Client: Which surface of the target does the binder cover?

Consultant: A patch of strands and neighbouring helices on a phage ABA sandwich domain-containing protein from Novosphingobium resinovorum. All structures and outcomes here are computed, not measured.

Client: The target is: MPWNATSTQIAEALRTADAPSREIDDRIWRWVNEKQWGVKGWRYDLEEAPRYTESVDAALTLLPLCDTGERFDYVLEHINGGLTIGCQVGTNDPDAVVFGCNDASAISRACLVAHHREFGR

My starting minibinder, of 63 residues, is: MEEIDEEIKKFLKEFSEDGPEIYELTIDGITIRIRFGPKGPLTDEEIERAMDLARRLFRYLLR

Predicted complex (target, then binder):
């Protein structure tokens, strides 16, 4: 996954990951910093990346960046011996629900997908 | 916060015993949809996971 991965590229990585990933966390963190400041040359290594793929609290910090806080759905399905979580942000289209390997990853993916839907990047 | 926690807990408890396939709970414009399939009781661990997810979302959005 490229150093400057787009929201779509990160969301695809979240779709295929089967465990928390510090590499994905780091790409989300760099994406967040570029979006917030939009400036080449920022030091992304000044703080370590939040654990977006492991911590629900960290994943939820992505919500304000979506600019779509009006609707957030959890879709909990009891499939093959456990709850599987799906999420969607800023839409009520049931086909827009996305999944991840765990709760935090599903939330992070939903936020990135919502951002792409709203802003194209 | 404690009122929201208790409301969500009652909601999940009722669903786990006998309820529709999809539940919606909306507070301050924020909706949680919970879908189970096939219908059946949730384990205590599954209820606690669902409670934790709902609580974190509402606390984050309500500050």
């Amino acid at each position: 996954m490229p150093w400057n991965a787009t929201s779509t590229q990160i969301a695809e990585a979240l779709r295929t990951a089967d465990a928390p990933s510090r590499e994905i966390d780091d790409r989300i963190w760099r994406w967040v910093n570029e979006k917030q400041w939009g400036v080449k040359g920022w030091r992304y290594d000044l703080e370590e990346a939040p654990r977006y793929t492991e911590s629900v609290d960290a994943a939820l910090t992505l919500l304000p960046l979506c600019d779509t806080g009006e609707r957030f759905d959890y879709v909990l399905e009891h499939i093959n011996g456990g709850l599987t979580i799906g999420c969607q942000v800023g839409t009520n289209d049931p086909d827009a629900v996305v999944f991840g390997c765990n709760d935090a990853s599903a939330i992070s993916r939903a936020c990135l997908v919502a951002h792409h839907r709203e802003f194209g990047r | 916060m404690e009122e929201i926690d208790e409301e969500i807990k009652k909601f999940l408890k009722e669903f786990s015993e006998d309820g529709p396939e999809i539940y919606e709970l909306t507070i301050d414009g924020i909706t949680i949809r919970i879908r189970f399939g096939p219908k059946g009781p949730l384990t205590d661990e599954e209820i606690e996971r669902a409670m934790d997810l709902a609580r974190r979302l509402f606390r984050y959005l309500l500050r």

Is R33Y with G37R harmful or helpful to the complex?

Consultant: The start, our initial reference, has no reliable pose to read contacts from. Helpful, by prediction, so this becomes the reference. Binder Tyr33, on strand 2, rests against target Arg71 and Asp73 and pairs backbones with Tyr74. Binder Arg37, in the following loop, forms a salt bridge with target Glu77. Either could anchor the strand.

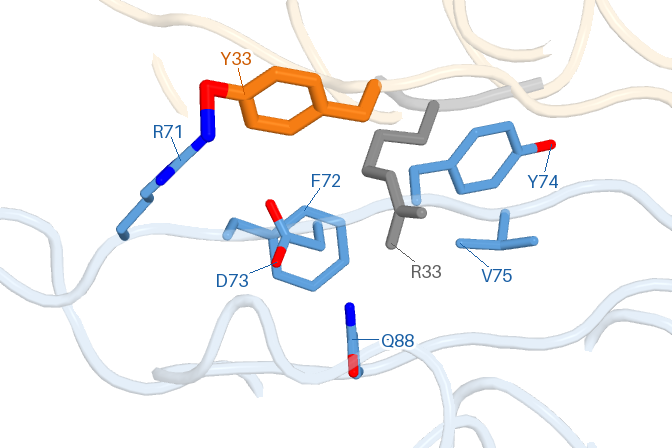
R33Y near target Arg71, Asp73 and Tyr74, with the old side chain gray, the new orange and target residues blue. Each close-up shows one of several predicted models, with close polar atoms joined by dashes; a bond that most other predictions lack is treated as absent in the text.

Client: I'm planning E46D and R49F. What happens to predicted binding?

Consultant: Both old residues, on helix 2, touch target Leu83, and binder Arg49 salt-bridges target Asp103. Predicted binding decreases, so the reference stays. The pose becomes uncertain, perhaps because phenylalanine cannot replace that charge pair.

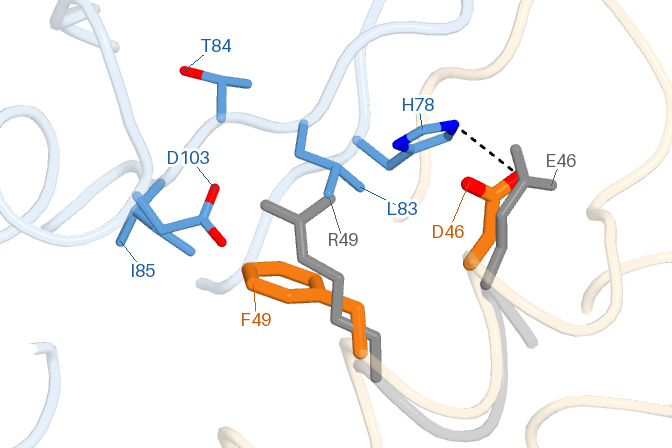
R49F and E46D near target His78, Leu83 and Asp103.

Client: Is the target predicted to be bound less tightly after R35P and E46D?

Consultant: Binder Arg35 contacts target Val75 and Glu77 and pairs backbones with Leu76; binder Glu46 touches target Leu83. Yes, far less tightly in the prediction. No dependable pose remains. Proline lacks an amide hydrogen and probably disrupts strand pairing, though E46D may contribute.

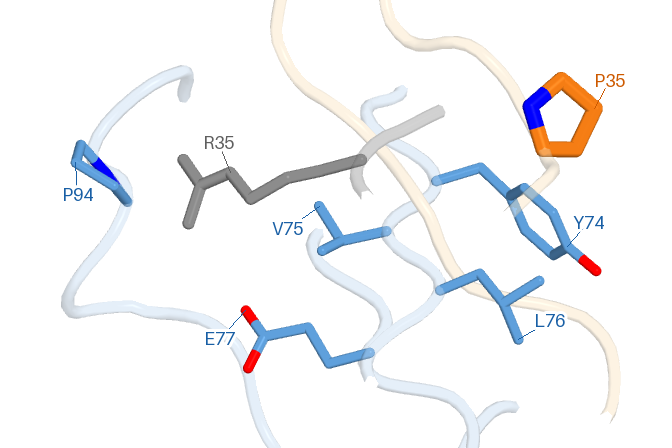
R35P laid onto the earlier pose, near target Val75, Leu76 and Glu77.

Client: Is P38D with G40K deleterious to modelled binding?

Consultant: In the binder's loop, Pro38 grazes target His78 and Gly40 has no steady partner. No, it is predicted to be advantageous, and both are kept. Binder Asp38 meets target Glu77 and hydrogen-bonds to His78, which binder Lys40 also touches. Together they probably secure the loop.

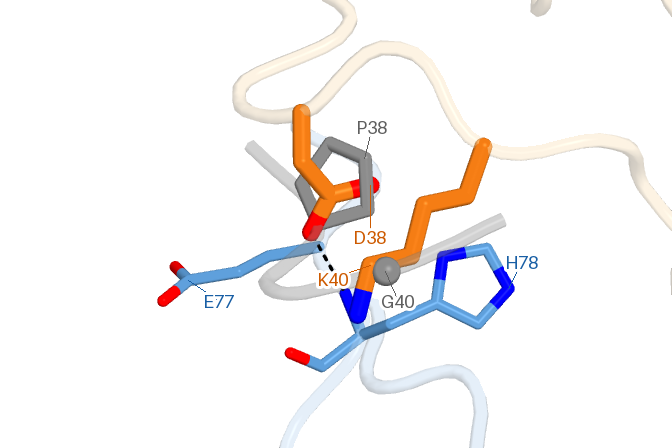
P38D and G40K near target Glu77 and His78, with the old binder laid onto the new pose.

Client: Does T31R with R37Q harm or help?

Consultant: Binder Thr31, on strand 2, brushes target Glu70 and Phe72; binder Arg37 engages target Val75, Leu76 and Glu77. It greatly harms the modelled complex. The placement turns unreliable, possibly from losing the positive charge beside Glu77.

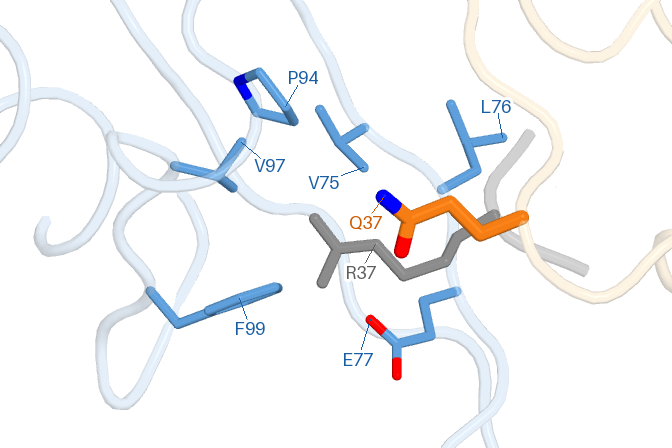
R37Q laid onto the earlier pose, near target Val75, Leu76 and Glu77.

Client: What happens with Y33R, F36M and L53G?

Consultant: Binder Tyr33 lies along target residues 71 to 74, and binder Phe36 against target Leu76. On helix 2, Leu53 contacts target Val56, Tyr74, Ile85 and Asp103. Predicted binding falls sharply. There is no trustworthy pose; glycine may remove packing and loosen the helix, but the three effects are inseparable.

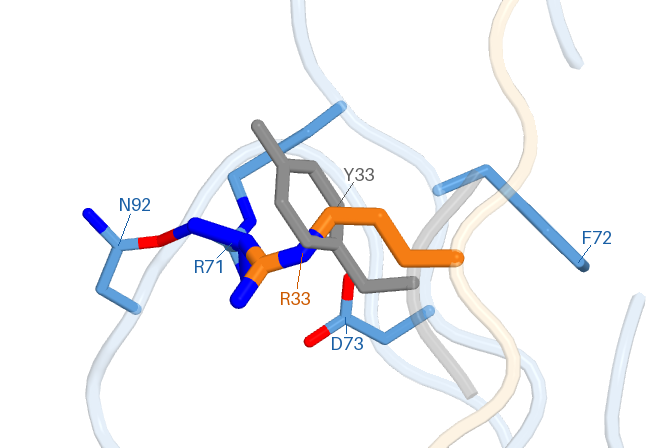
Y33R near target Arg71, Phe72 and Asp73.

Client: Will predicted binding be weaker after L53T and A54L?

Consultant: Binder Leu53 has those same contacts, while neighbouring Ala54 hardly reaches target Tyr74. No, it is predicted to be far tighter, giving a new reference. Binder Thr53 still touches target Val56 and Tyr74 and now hydrogen-bonds to Asp103. Binder Leu54 and Ala50 close against target Tyr74. A hydroxyl plausibly suits the aspartate while leucine fills space by the ring, though neither mutation is isolated.

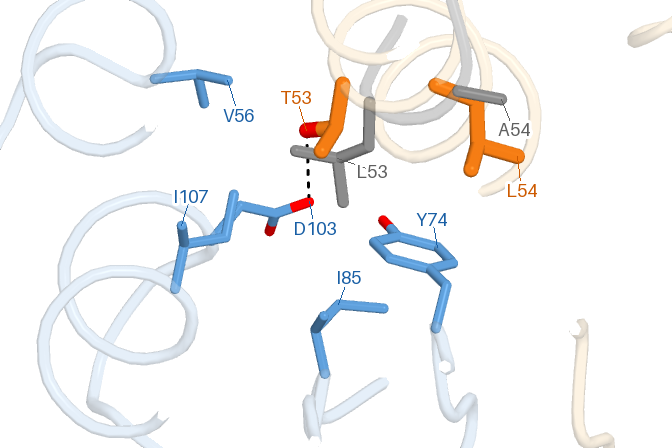
L53T and A54L near target Val56, Tyr74 and Asp103.

Client: Is a step combining Y33R and Y60R deleterious?

Consultant: Binder Tyr33 leans on target Arg71 and Asp73; Tyr60, on helix 2, covers target Leu60, Thr61, Leu63 and Pro64. Yes, strongly so by prediction. Binder Arg33 gains a salt bridge to target Asp73 and a hydrogen bond to Asn92 but loses Arg71. Binder Arg60 retains only target Leu60. The polar gains apparently cannot repay the lost aromatic packing.

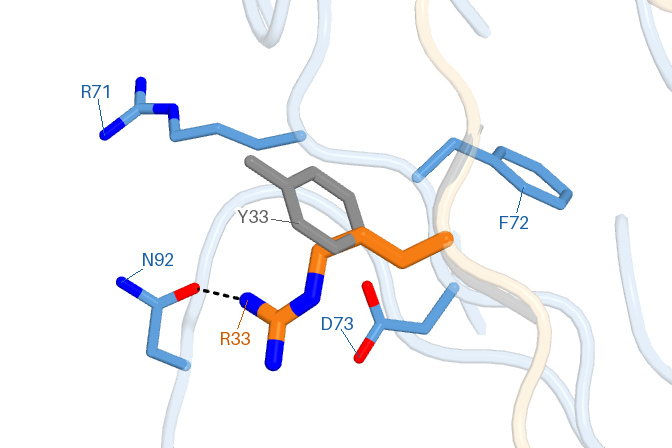
Y33R near target Arg71, Asp73 and Asn92.

Client: Is Y60R harmful or helpful alongside E46Q?

Consultant: Binder Tyr60 covers that same patch; binder Glu46 hydrogen-bonds to target His78 and touches Leu83. Harmful, as modelled. Binder Gln46 loses the hydrogen bond, and Arg60 loses target Leu63 and Pro64. Arginine seems a poor match for this largely nonpolar patch.

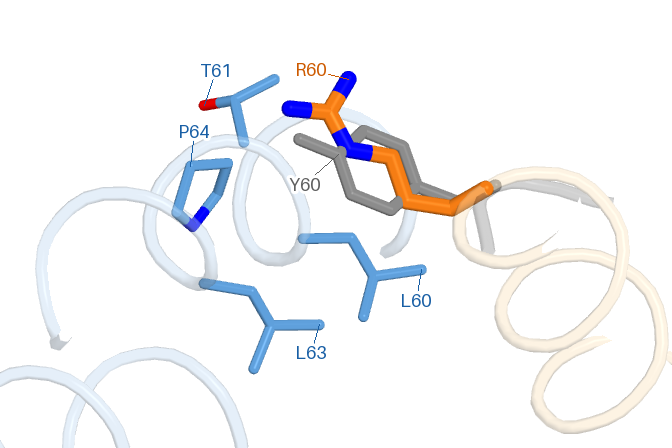
Y60R near target Leu60, Thr61, Leu63 and Pro64.

Client: Suppose I introduce L42F and R49Q. What happens?

Consultant: Binder Leu42, in the loop, touches target Leu76; binder Arg49 bonds to target Asp103 and the Leu83 backbone. Computed binding decreases greatly. Binder Phe42 additionally reaches target His78 and Leu83, but binder Gln49 loses both bonds, probably because it is shorter and uncharged.

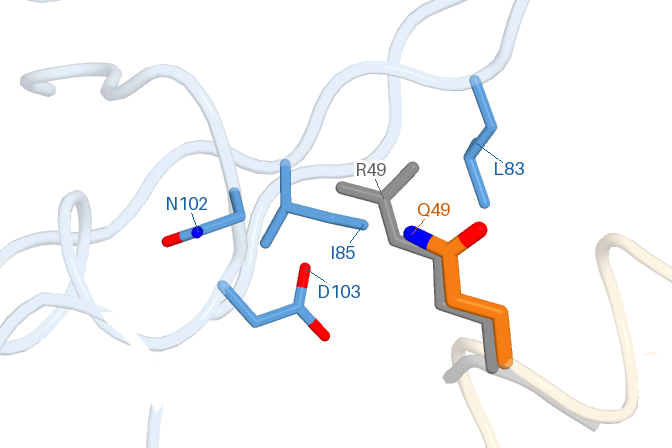
R49Q near target Leu83, Ile85 and Asp103.

Client: Is the target expected to be held less tightly after Y33L and R37M?

Consultant: Binder Tyr33 sits against target Arg71 and Asp73, and binder Arg37 salt-bridges target Glu77. Yes, much less tightly by prediction. Binder Leu33 loses target Arg71 and a backbone bond to Phe72, while methionine cannot form the salt bridge. Hydrophobic bulk alone appears insufficient.

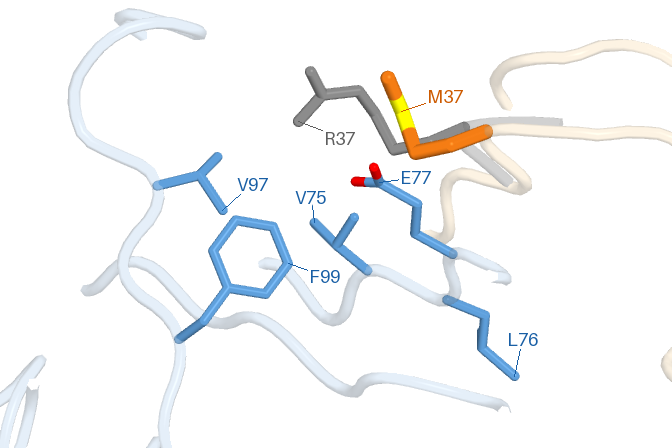
R37M near target Val75, Leu76 and Glu77.

Client: Is I34M with R37Y deleterious?

Consultant: Binder Ile34, on strand 2, skims target Tyr74 and Leu76; binder Arg37 spans target Val75 to Glu77. Yes, the predicted loss is large. Binder Met34 gains packing against target Tyr74, but the Glu77 salt bridge disappears and helix 2 loses contacts with target Tyr74 and Val56. Lost charge or a shifted helix could be responsible.

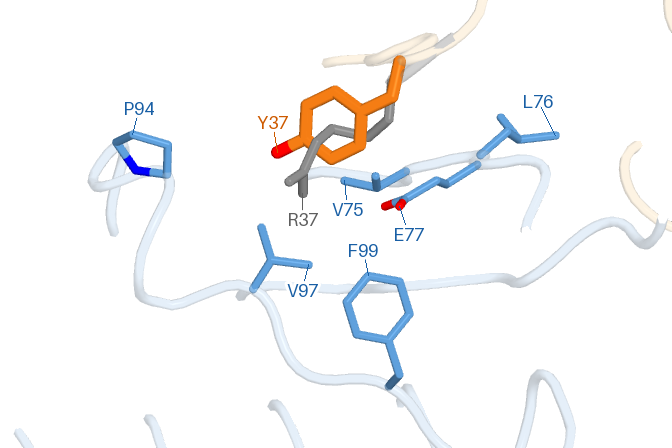
R37Y near target Val75, Leu76 and Glu77.

Client: Are I34V, R37K and R56D harmful or helpful?

Consultant: Binder Ile34 and Arg37 sit as before; Arg56, on helix 2, touches target Val56 and salt-bridges Asp57. Helpful, by prediction, and all three carry forward. Binder Val34 remains peripheral, Lys37 keeps the backbone bond without the salt bridge, and Asp56 puts like charge near target Asp57. Binder Asp38 regains contact with target Glu77, but the contacts do not explain the improvement.

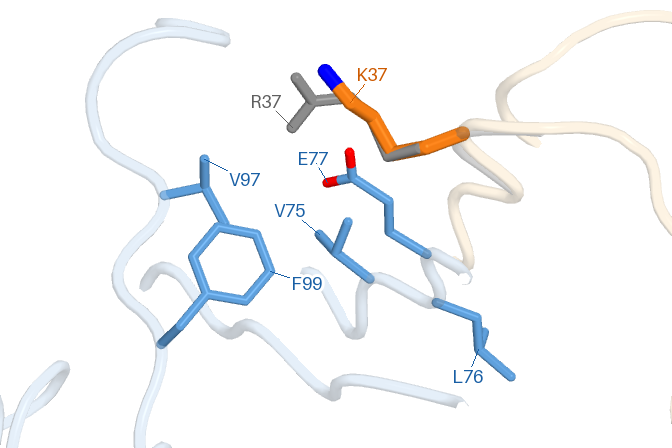
R37K near target Val75, Leu76 and Glu77.

Client: What happens to computed binding with K37G, T53L and Y60R?

Consultant: Binder Lys37 lies against target Val75 and Glu77, binder Thr53 bonds to target Asp103, and binder Tyr60 covers the patch around target Leu60. Predicted binding drops steeply. No credible pose survives, perhaps because three separate anchors weaken together.

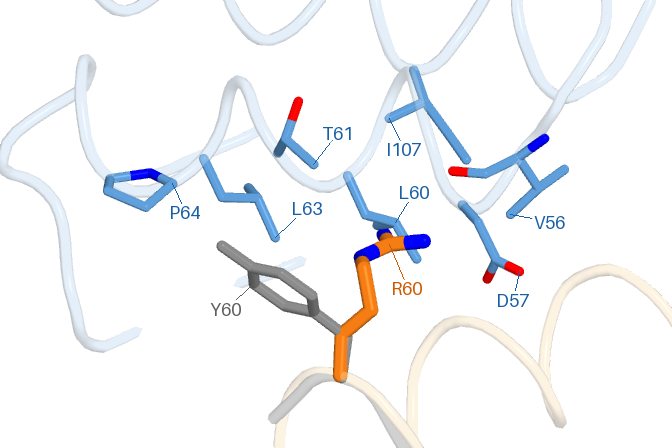
Y60R laid onto the earlier pose, near target Leu60, Thr61, Leu63 and Pro64.

Client: Will R35M and A50F loosen predicted binding?

Consultant: Binder Arg35 touches target Val75 and Pro94 and pairs backbones with Tyr74 and Leu76; binder Ala50 meets target Tyr74. Yes, greatly, as modelled. Binder Met35 keeps the pairing but loses target Pro94. Binder Phe50 adds target Leu76 and Ile85, yet binder Leu42 and Asp56 lose their packing, suggesting that the ring crowds the interface.

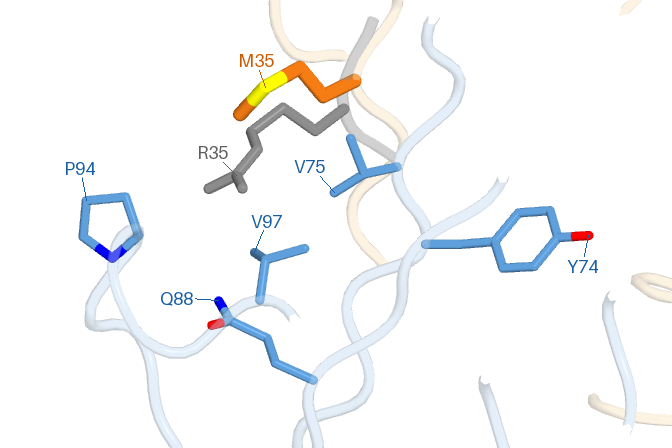
R35M near target Tyr74, Val75 and Pro94.

Client: Is a step with Y33V and K37N deleterious?

Consultant: Binder Tyr33 contacts target Arg71 and Asp73, and binder Lys37 contacts target Val75 and Glu77. Yes, severely, in the prediction. Backbone pairing persists and binder Asn37 hydrogen-bonds to target Glu77, but binder Val33 misses target Arg71. Losing the ring, the positive charge or both may be the cause.

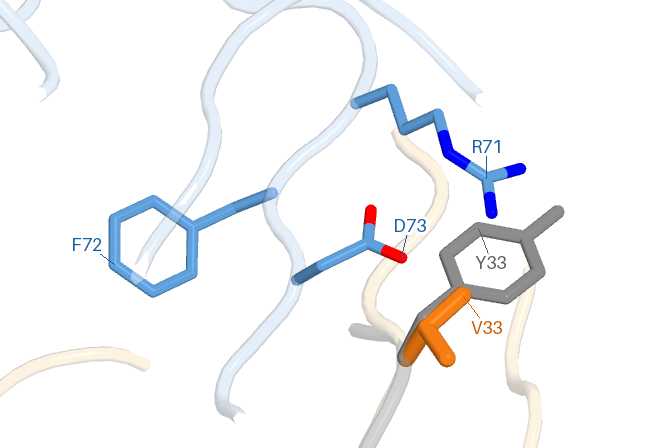
Y33V near target Arg71, Phe72 and Asp73.

Client: Which design comes out best?

Consultant: The reference carrying R33Y, I34V, G37K, P38D, G40K, L53T, A54L and R56D. It has a confidently predicted interface and fares far better than the start: MEEIDEEIKKFLKEFSEDGPEIYELTIDGITIYVRFKDKKPLTDEEIERAMDTLRDLFRYLLR

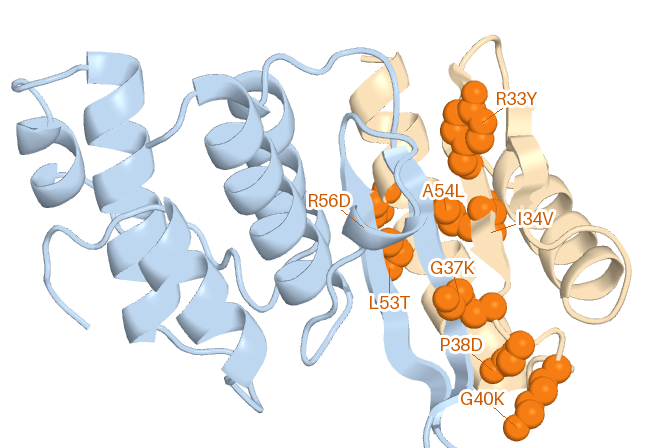
The whole final complex, with the target pale blue, the binder pale orange and side chains differing from the start as orange spheres.

Client: What does this target want from a binder?

Consultant: Mutations came in groups, so individual preferences are inferences. The predictions favor a strand paired with target Phe72, Tyr74 and Leu76, carrying tyrosine at 33 and arginine at 35. In the binder's loop they favor a positive side chain at 37 near target Glu77, with or without a salt bridge, and Asp38 and Lys40 around target His78.

On helix 2, they favor Glu46 toward target His78, Arg49 and Thr53 toward target Asp103, small Ala50 and larger Leu54 against target Tyr74, and Tyr60 over the target's nonpolar helical patch. They discourage proline in the strand, glycine at 53, bulk at 50, neutral residues at 37 or 49, and arginine in place of Tyr33 or Tyr60.